# Mutating a nanobody against a Larkinella terrae DUF4248 protein

The target is a DUF4248 domain-containing protein from Larkinella terrae, or possibly one domain of it. Its binding site centres on a helix bearing Gln74, Trp75 and Leu78, and the loop that follows, from Phe79 to Met86.

Target sequence: MVTTMKKQGPGFRKKVNLFEYDPNRIAFETAYKSFGRSHRQIARQEFCKIHGIQEHTFRAKLCGVQKTYEREAQWMQLFDPYTQAMA

Starting nanobody (VHH): EVQLVESGGGLVQPGGSLRLSCAASGRSFSTPHSGWFRQAPGKGRELVASIRSVGGRTYYPDSVEGRFTISRDNAKRMVYLQMNSLRAEDTAVYYCAAMVPDDESAPEIYWGQGTQVTVSS

Predicted complex (target, then binder):
């Protein structure tokens, strides 16, 4: 892992993640954070299961280090962790 | 299967109103989490309203908040979008979407065919 030395003093800039302002990431994060804390866990676990990804990848998508695709944002926007499966 | 069919689109002047309807048919299911998306030419689909299956909590992005209202009639298996104070930028194909539970698999997103809304002088 490469250690990044951050400059101190005037002109210091915060590093911006590659996909921070991507509309899909914003939509994804907005939907996810609309859930209560325990329901976020349900949503995260189900998303990772269905999309075949690890939780560290989920976190990377959430913060914009990795790309969130349109279908993934739509899934989170339509997922209701308060819903029970139909019998 | 589940089918969603939108209706109510059309041509309307700026400042006007339209009410979109989404009828669900097919196999029986409990109330789904539903939403309306829109897609302008050359752009991706954008969520403009959603309503949760449990509790009926709604969400709207800033671009439509205060102008659009999603509602639902569970007995009729209908979802509605009331659009007021329409602007040229609201011109798009509007799609109804729902995430419907399945006993044997993960919930699936169902989409309607879309209904055109055109806001033009």

Each chain is numbered sequentially, not by an antibody scheme. Mutated positions belong to the binder, and the residues they touch belong to the target. Each mutant is built on, and compared with, the best design so far, called the reference. All structures and binding effects here are predicted rather than measured.

## 1. Pro101Arg

Problem: Briefly, what does Pro101Arg do to predicted binding?

Solution: It improves it, and the mutant becomes the reference. In CDR3, proline only grazes Gln84, while arginine also brushes Glu46, Phe79 and Thr83. Its reach and positive charge may suit a spot near acidic Glu46, though these contacts are faint.

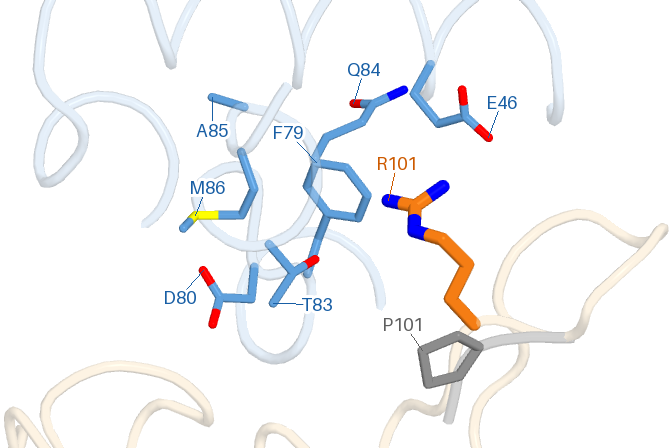
Pro101Arg near target Glu46, Phe79, Thr83 and Gln84, with the old side chain gray, the new one orange and target residues blue. Only one of the repeated predictions is pictured each time, with dashes for its possible hydrogen bonds; the text counts only contacts that most of the models share.

## 2. Ser34Asp, Arg52Gln and Tyr59Arg

Problem: In the model, do Ser34Asp, Arg52Gln and Tyr59Arg tighten or loosen the complex?

Solution: They loosen it, so the reference stays. CDR1's position 34 still grazes Leu78. In CDR2, Gln52 trades packing on Tyr82 for a hydrogen bond to Asp80, with which Arg59 forms a salt bridge. But the pose shifts, and binder His33 and Arg45 lose their hydrogen bonds to the target. No single mutation can be blamed.

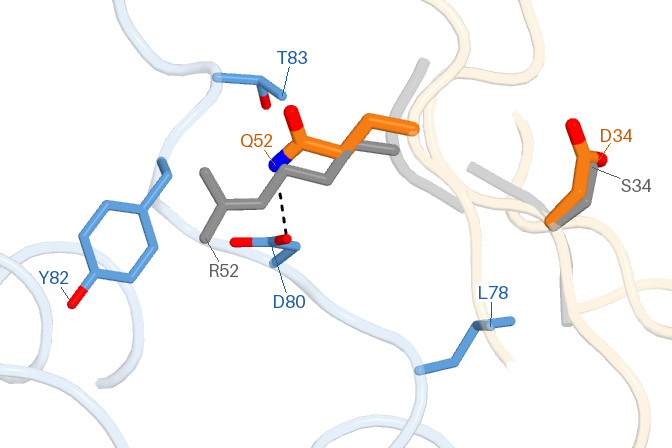
Arg52Gln and Ser34Asp with target Leu78, Asp80, Tyr82 and Thr83, the old binder laid onto the new pose.

## 3. Thr31Ile

Problem: If we introduce Thr31Ile, should we expect a better binder?

Solution: No, expect no meaningful change, and the reference stands. Neither side chain at this CDR1 position holds a steady target contact.

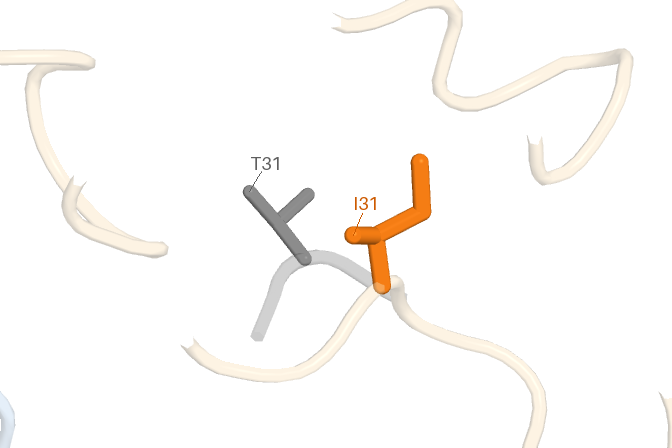
Thr31Ile, with no target residue close enough to draw.

## 4. Ile109Leu

Problem: What is the predicted verdict on Ile109Leu: tighter, looser or the same?

Solution: Looser, so isoleucine stays. In CDR3, Ile109 nestles against Gln74, Trp75 and Leu78. Leucine loses Trp75, and binder His33 loses its hydrogen bond to the Phe79 backbone. The side chains are equal in size, so the position of the branch probably matters.

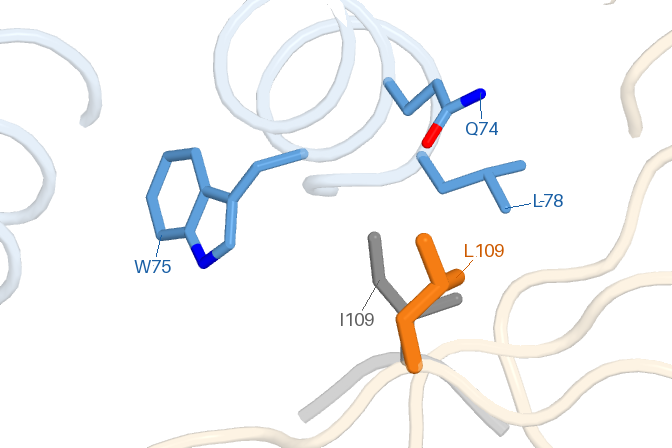
Ile109Leu beside target Gln74, Trp75 and Leu78.

## 5. Val54Ile, Ala97Leu and Pro107Arg

Problem: Does a mutant with Val54Ile, Ala97Leu and Pro107Arg retain, exceed or fall short of the reference's predicted binding?

Solution: It falls far short and is dropped. In the reference, Val54 rests on Thr83, Ala97 on Leu78, and Pro107 on Ile50 and Phe79. The mutant cannot be placed reliably on the target. Every replacement is larger, so crowding is plausible, but the culprit is unresolved.

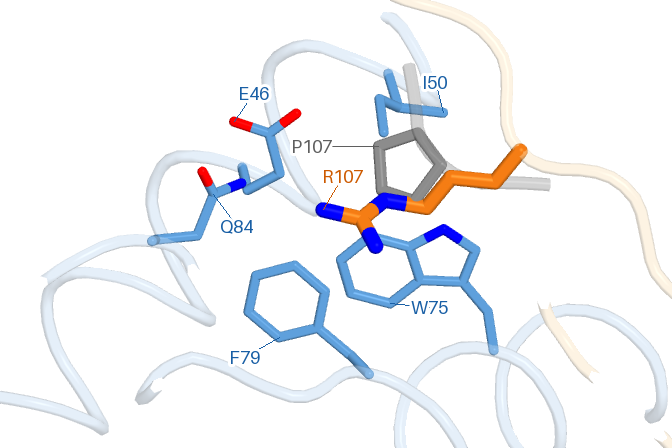
Pro107Arg with target Glu46, Ile50, Trp75 and Phe79.

## 6. Met99Phe

Problem: In short, how does Met99Phe affect modelled binding?

Solution: It impairs it greatly, so methionine stays. Both CDR3 side chains lie against Trp75, Leu78 and Phe79, so the contacts don't explain the drop. Perhaps flexible methionine moulds to this hydrophobic patch as a rigid ring cannot.

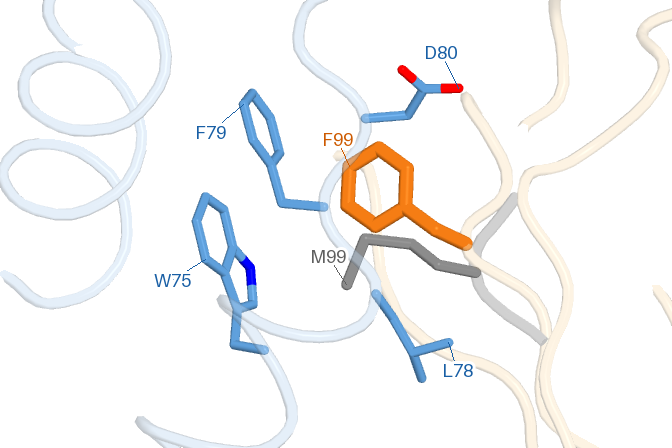
Met99Phe against target Trp75, Leu78 and Phe79.

## 7. Arg52Ile

Problem: Does Arg52Ile tighten or loosen the computed complex?

Solution: It loosens it, and is set aside. Arginine leans on Tyr82, while isoleucine touches both Tyr82 and Asp80. A purely hydrocarbon side chain may be a poor neighbour for that aspartate's charge.

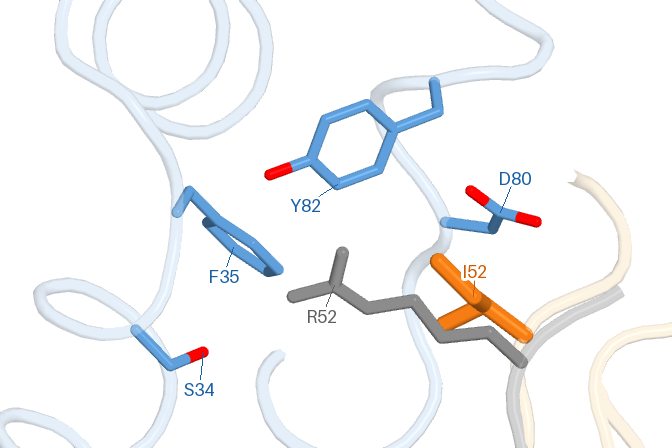
Arg52Ile near target Asp80 and Tyr82.

## 8. Arg52Met

Problem: Should we expect Arg52Met to improve the binder?

Solution: No, expect a decline, so arginine remains. Methionine keeps Tyr82 and adds Phe35 and Asp80. Like isoleucine, it offers Asp80 no hydrogen bond donor, which suggests that extra packing cannot replace polarity here.

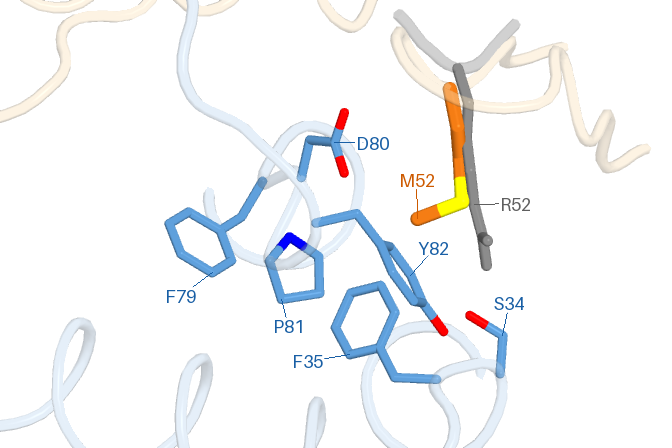
Arg52Met among target Phe35, Asp80 and Tyr82.

## 9. Ala97Trp

Problem: With Ala97Trp, is predicted binding tighter, looser or the same?

Solution: Far looser, so alanine stays. Its methyl group sits against Leu78 at the base of CDR3. With tryptophan, no dependable binding pose emerges, probably because the large ring has no room.

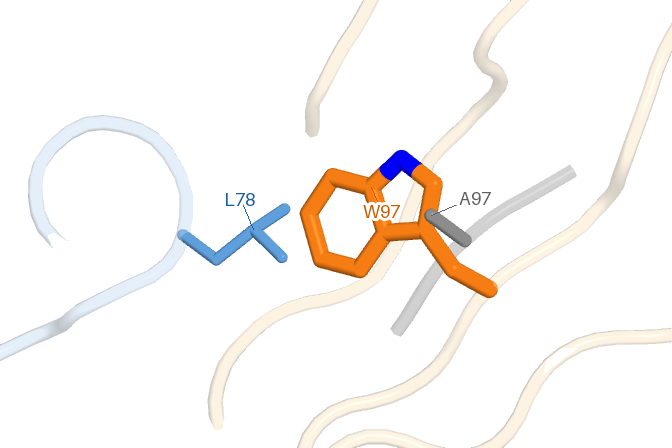
Ala97Trp beside target Leu78.

## 10. His33Thr, Val54Asp and Pro107Ser

Problem: Do His33Thr, Val54Asp and Pro107Ser retain, exceed or fall short of the reference's modelled binding?

Solution: They exceed it, and all carry forward. Thr33 keeps packing on Leu78 but lacks histidine's hydrogen bonds to the Leu78 and Phe79 backbone. Asp54 leaves Thr83, and Ser107 only skims Ile50 and Trp75, where proline pressed on Ile50 and Phe79.

The gains lie elsewhere: binder Arg57 hydrogen-bonds to Tyr82, Val100 meets Met86 and Arg101 settles on Phe79. The loops may be seating better, but the credit belongs to the set.

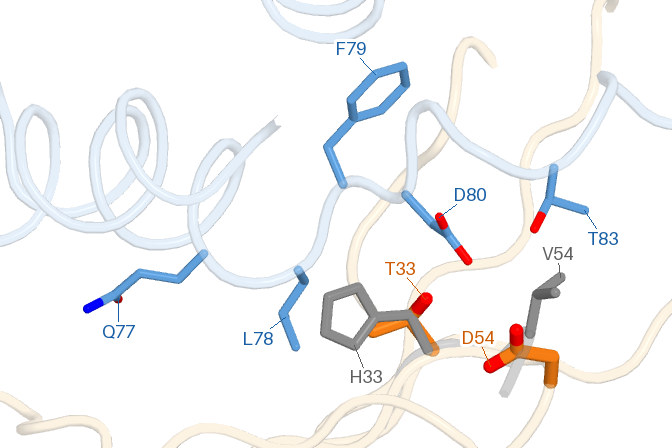
His33Thr and Val54Asp with target Leu78, Phe79, Asp80 and Thr83.

## 11. Thr31Ile, Pro32Val and Arg101Tyr

Problem: What do Thr31Ile, Pro32Val and Arg101Tyr do to predicted binding?

Solution: Very little, so the reference holds. Position 31 still has no steady contact, while Val32 newly reaches Thr83. Tyr101 keeps Phe79 and swaps arginine's hydrogen bonds with the Thr83 and Met86 backbone for bonding to the Asp80 backbone. Binder Ser53 loses its bonds to Asp80. Gains and losses may cancel.

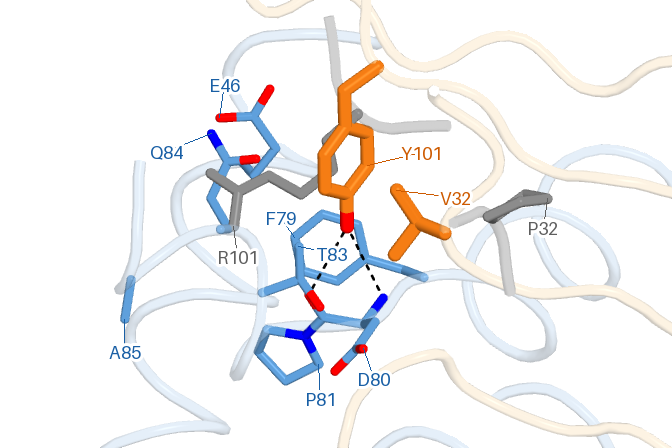
Arg101Tyr and Pro32Val near target Phe79, Asp80, Thr83 and Gln84.

## 12. Pro32Val, Asp103Glu and Ser105Gly

Problem: In the model, do Pro32Val, Asp103Glu and Ser105Gly tighten or loosen the complex?

Solution: Neither, and none is kept. Asp103 only skirts the target's tail, Ala85 to Ala87, and none of the new residues makes steady contact. Binder Arg52 gains a salt bridge to Asp80 as Ser53 lets go of it, possibly an even trade.

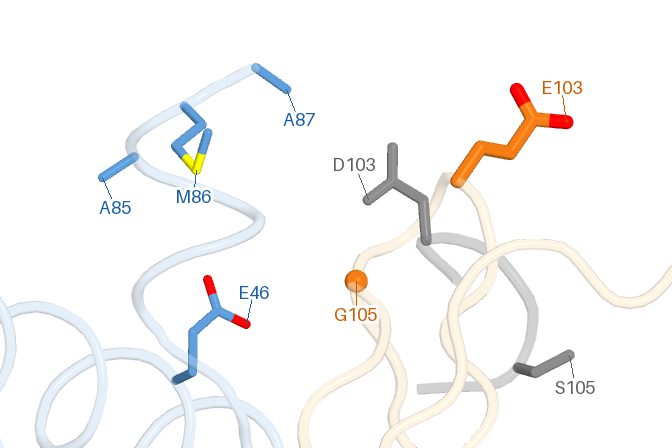
Asp103Glu and Ser105Gly with target Glu46, Ala85, Met86 and Ala87.

## 13. Ser30Gly

Problem: If we introduce Ser30Gly, should we expect improvement?

Solution: Yes, improvement is expected, and this becomes the reference. Either CDR1 residue just grazes Met86, so the effect looks indirect. Binder Arg101 gains a hydrogen bond to the Pro81 backbone, while binder Arg57 loses its bond to Tyr82 and Tyr59 leaves target Thr30. Glycine's backbone freedom may let the loops adjust.

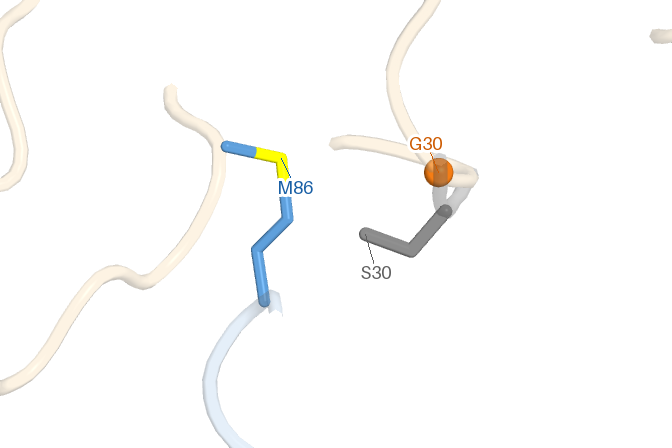
Ser30Gly near target Met86.

## 14. Arg101Tyr

Problem: What is the model's verdict on Arg101Tyr alone: tighter, looser or the same?

Solution: Looser, so arginine stays. Arg101 lies on Phe79 and Ala85 and hydrogen-bonds to the backbone of Pro81, Thr83 and Met86. Tyrosine keeps Phe79 but bonds only to the Asp80 backbone, and binder Asp103 loses its bond to Lys49. The Pro81 bond, absent from mutant 11's reference, may help explain why tyrosine is costlier here.

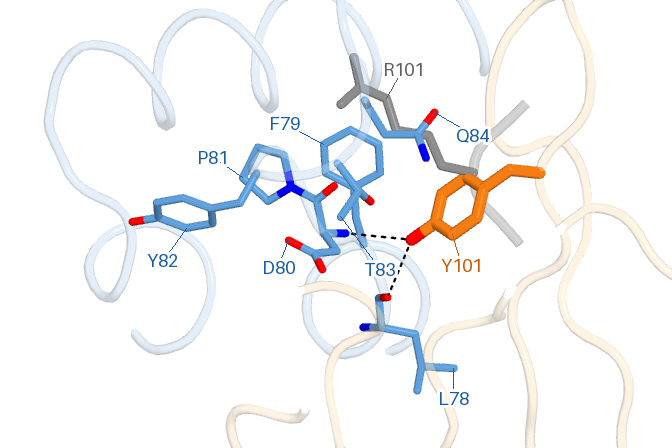
Arg101Tyr beside target Phe79, Asp80, Pro81 and Thr83.

## 15. Arg52Tyr

Problem: Does Arg52Tyr retain, exceed or fall short of the reference's predicted binding?

Solution: It retains it, and the reference is unchanged. Arginine now hydrogen-bonds to target Ser34 and lies against Phe35, Asp80 and Tyr82. Tyrosine instead bonds to the Gln77 backbone and rests on Leu78 and Asp80, while binder Arg57 picks up Tyr82 and a salt bridge to Asp80. That backup, plus tyrosine's polar tip, may compensate.

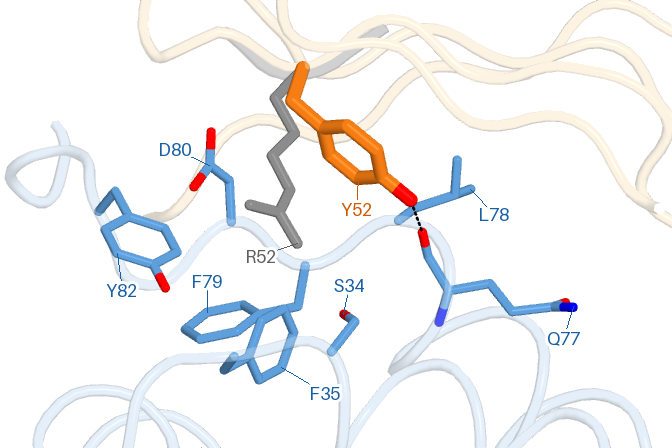
Arg52Tyr among target Ser34, Gln77, Leu78, Asp80 and Tyr82.

## 16. Pro32Val, Arg101Tyr and Ser105Gly

Problem: Briefly, how do Pro32Val, Arg101Tyr and Ser105Gly affect computed binding?

Solution: They impair it and are dropped. Val32 makes no steady contact, and Gly105 merely brushes Glu46. Tyr101 again gives up arginine's hydrogen bonds along the target loop, and binder Arg52 trades target Ser34, Phe35 and Tyr82 for a salt bridge to Asp80. Given mutant 14, tyrosine is the likeliest cause.

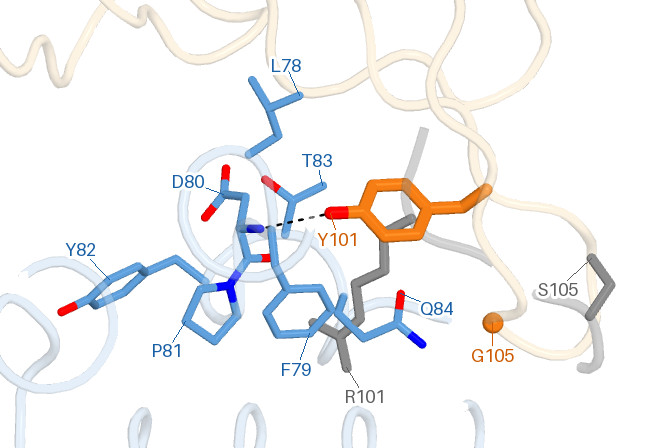
Arg101Tyr and Ser105Gly with target Phe79, Asp80, Pro81 and Thr83.

## 17. Ala97Ile

Problem: Does Ala97Ile tighten or loosen the modelled complex?

Solution: It loosens it greatly, so alanine stays. Isoleucine presses on Leu78, which alanine now only grazes, and binder Arg101 loses its bond to Pro81. Together with the tryptophan and leucine-containing mutants, this suggests room for only a small side chain.

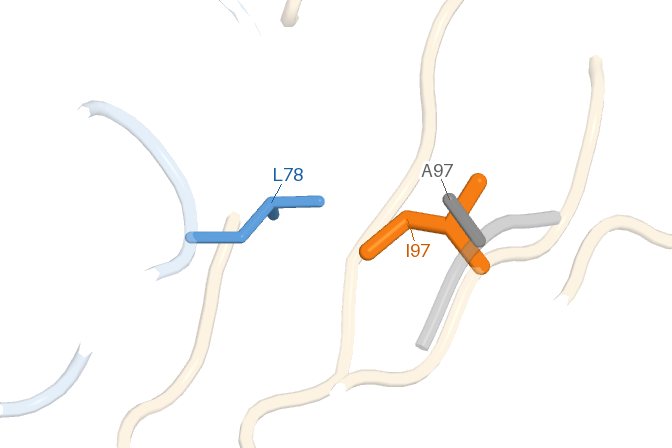
Ala97Ile beside target Leu78.

## 18. Thr33Val

Problem: Should we expect Thr33Val to improve the binder?

Solution: No, expect a decline, so threonine stays. In this reference, Thr33 hydrogen-bonds to the Leu78 backbone. Valine has a similar shape and touches Leu78 and Asp80, but loses that bond. Binder Ser53, Arg101 and Asp103 also lose hydrogen bonds to the target, so the hydroxyl may help position the wider interface.

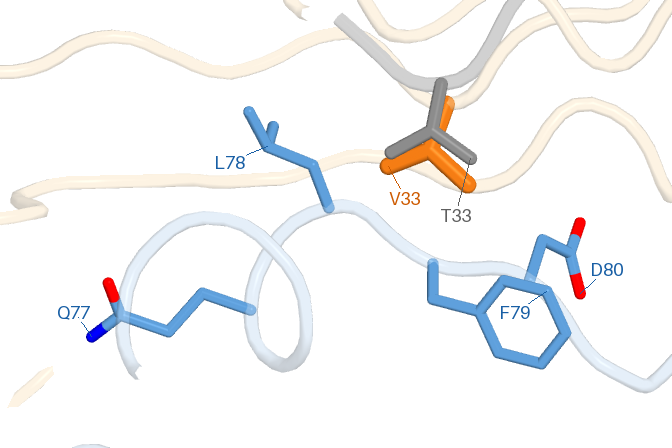
Thr33Val near target Leu78, Phe79 and Asp80.

## What this target wants

The best design is mutant 13, carrying Ser30Gly, His33Thr, Val54Asp, Pro101Arg and Pro107Ser. It is predicted to bind far better than the start, with a confidently modelled interface.

Final sequence: EVQLVESGGGLVQPGGSLRLSCAASGRSFGTPTSGWFRQAPGKGRELVASIRSDGGRTYYPDSVEGRFTISRDNAKRMVYLQMNSLRAEDTAVYYCAAMVRDDESASEIYWGQGTQVTVSS

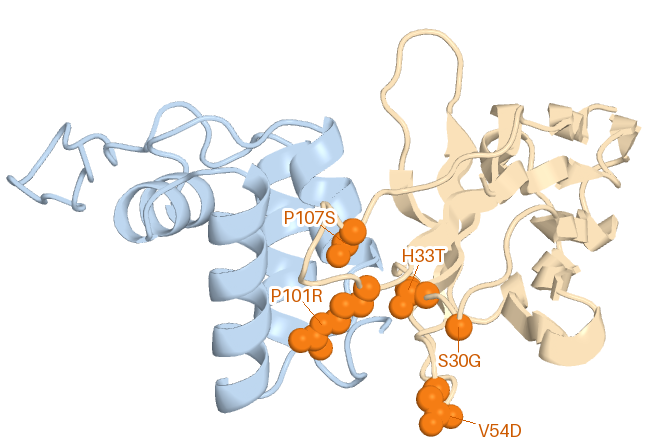
The final complex, with the target pale blue, the binder pale orange and side chains that differ from the start as orange spheres.

Against the target's Gln74, Trp75, Leu78 and Phe79, the predictions favor closely fitted hydrophobic side chains: flexible Met99, branched Ile109 and small Ala97. The binder's framework residues Phe37 and Trp111 add packing there, though neither is varied.

Along the target's loop, they favor side chains that can hydrogen-bond: threonine at binder position 33, arginine at 101, and arginine or tyrosine at 52, with Ser53 holding target Asp80. Glycine is preferred to serine at 30, while Asp54 and Ser107 have support only as a package with Thr33.

The predictions argue against bulk at 97, phenylalanine at 99, leucine at 109, tyrosine alone at 101, and purely nonpolar side chains at 33 or 52. On this surface, added contact often comes with weaker predicted binding, so fit and polar pairing appear to matter more.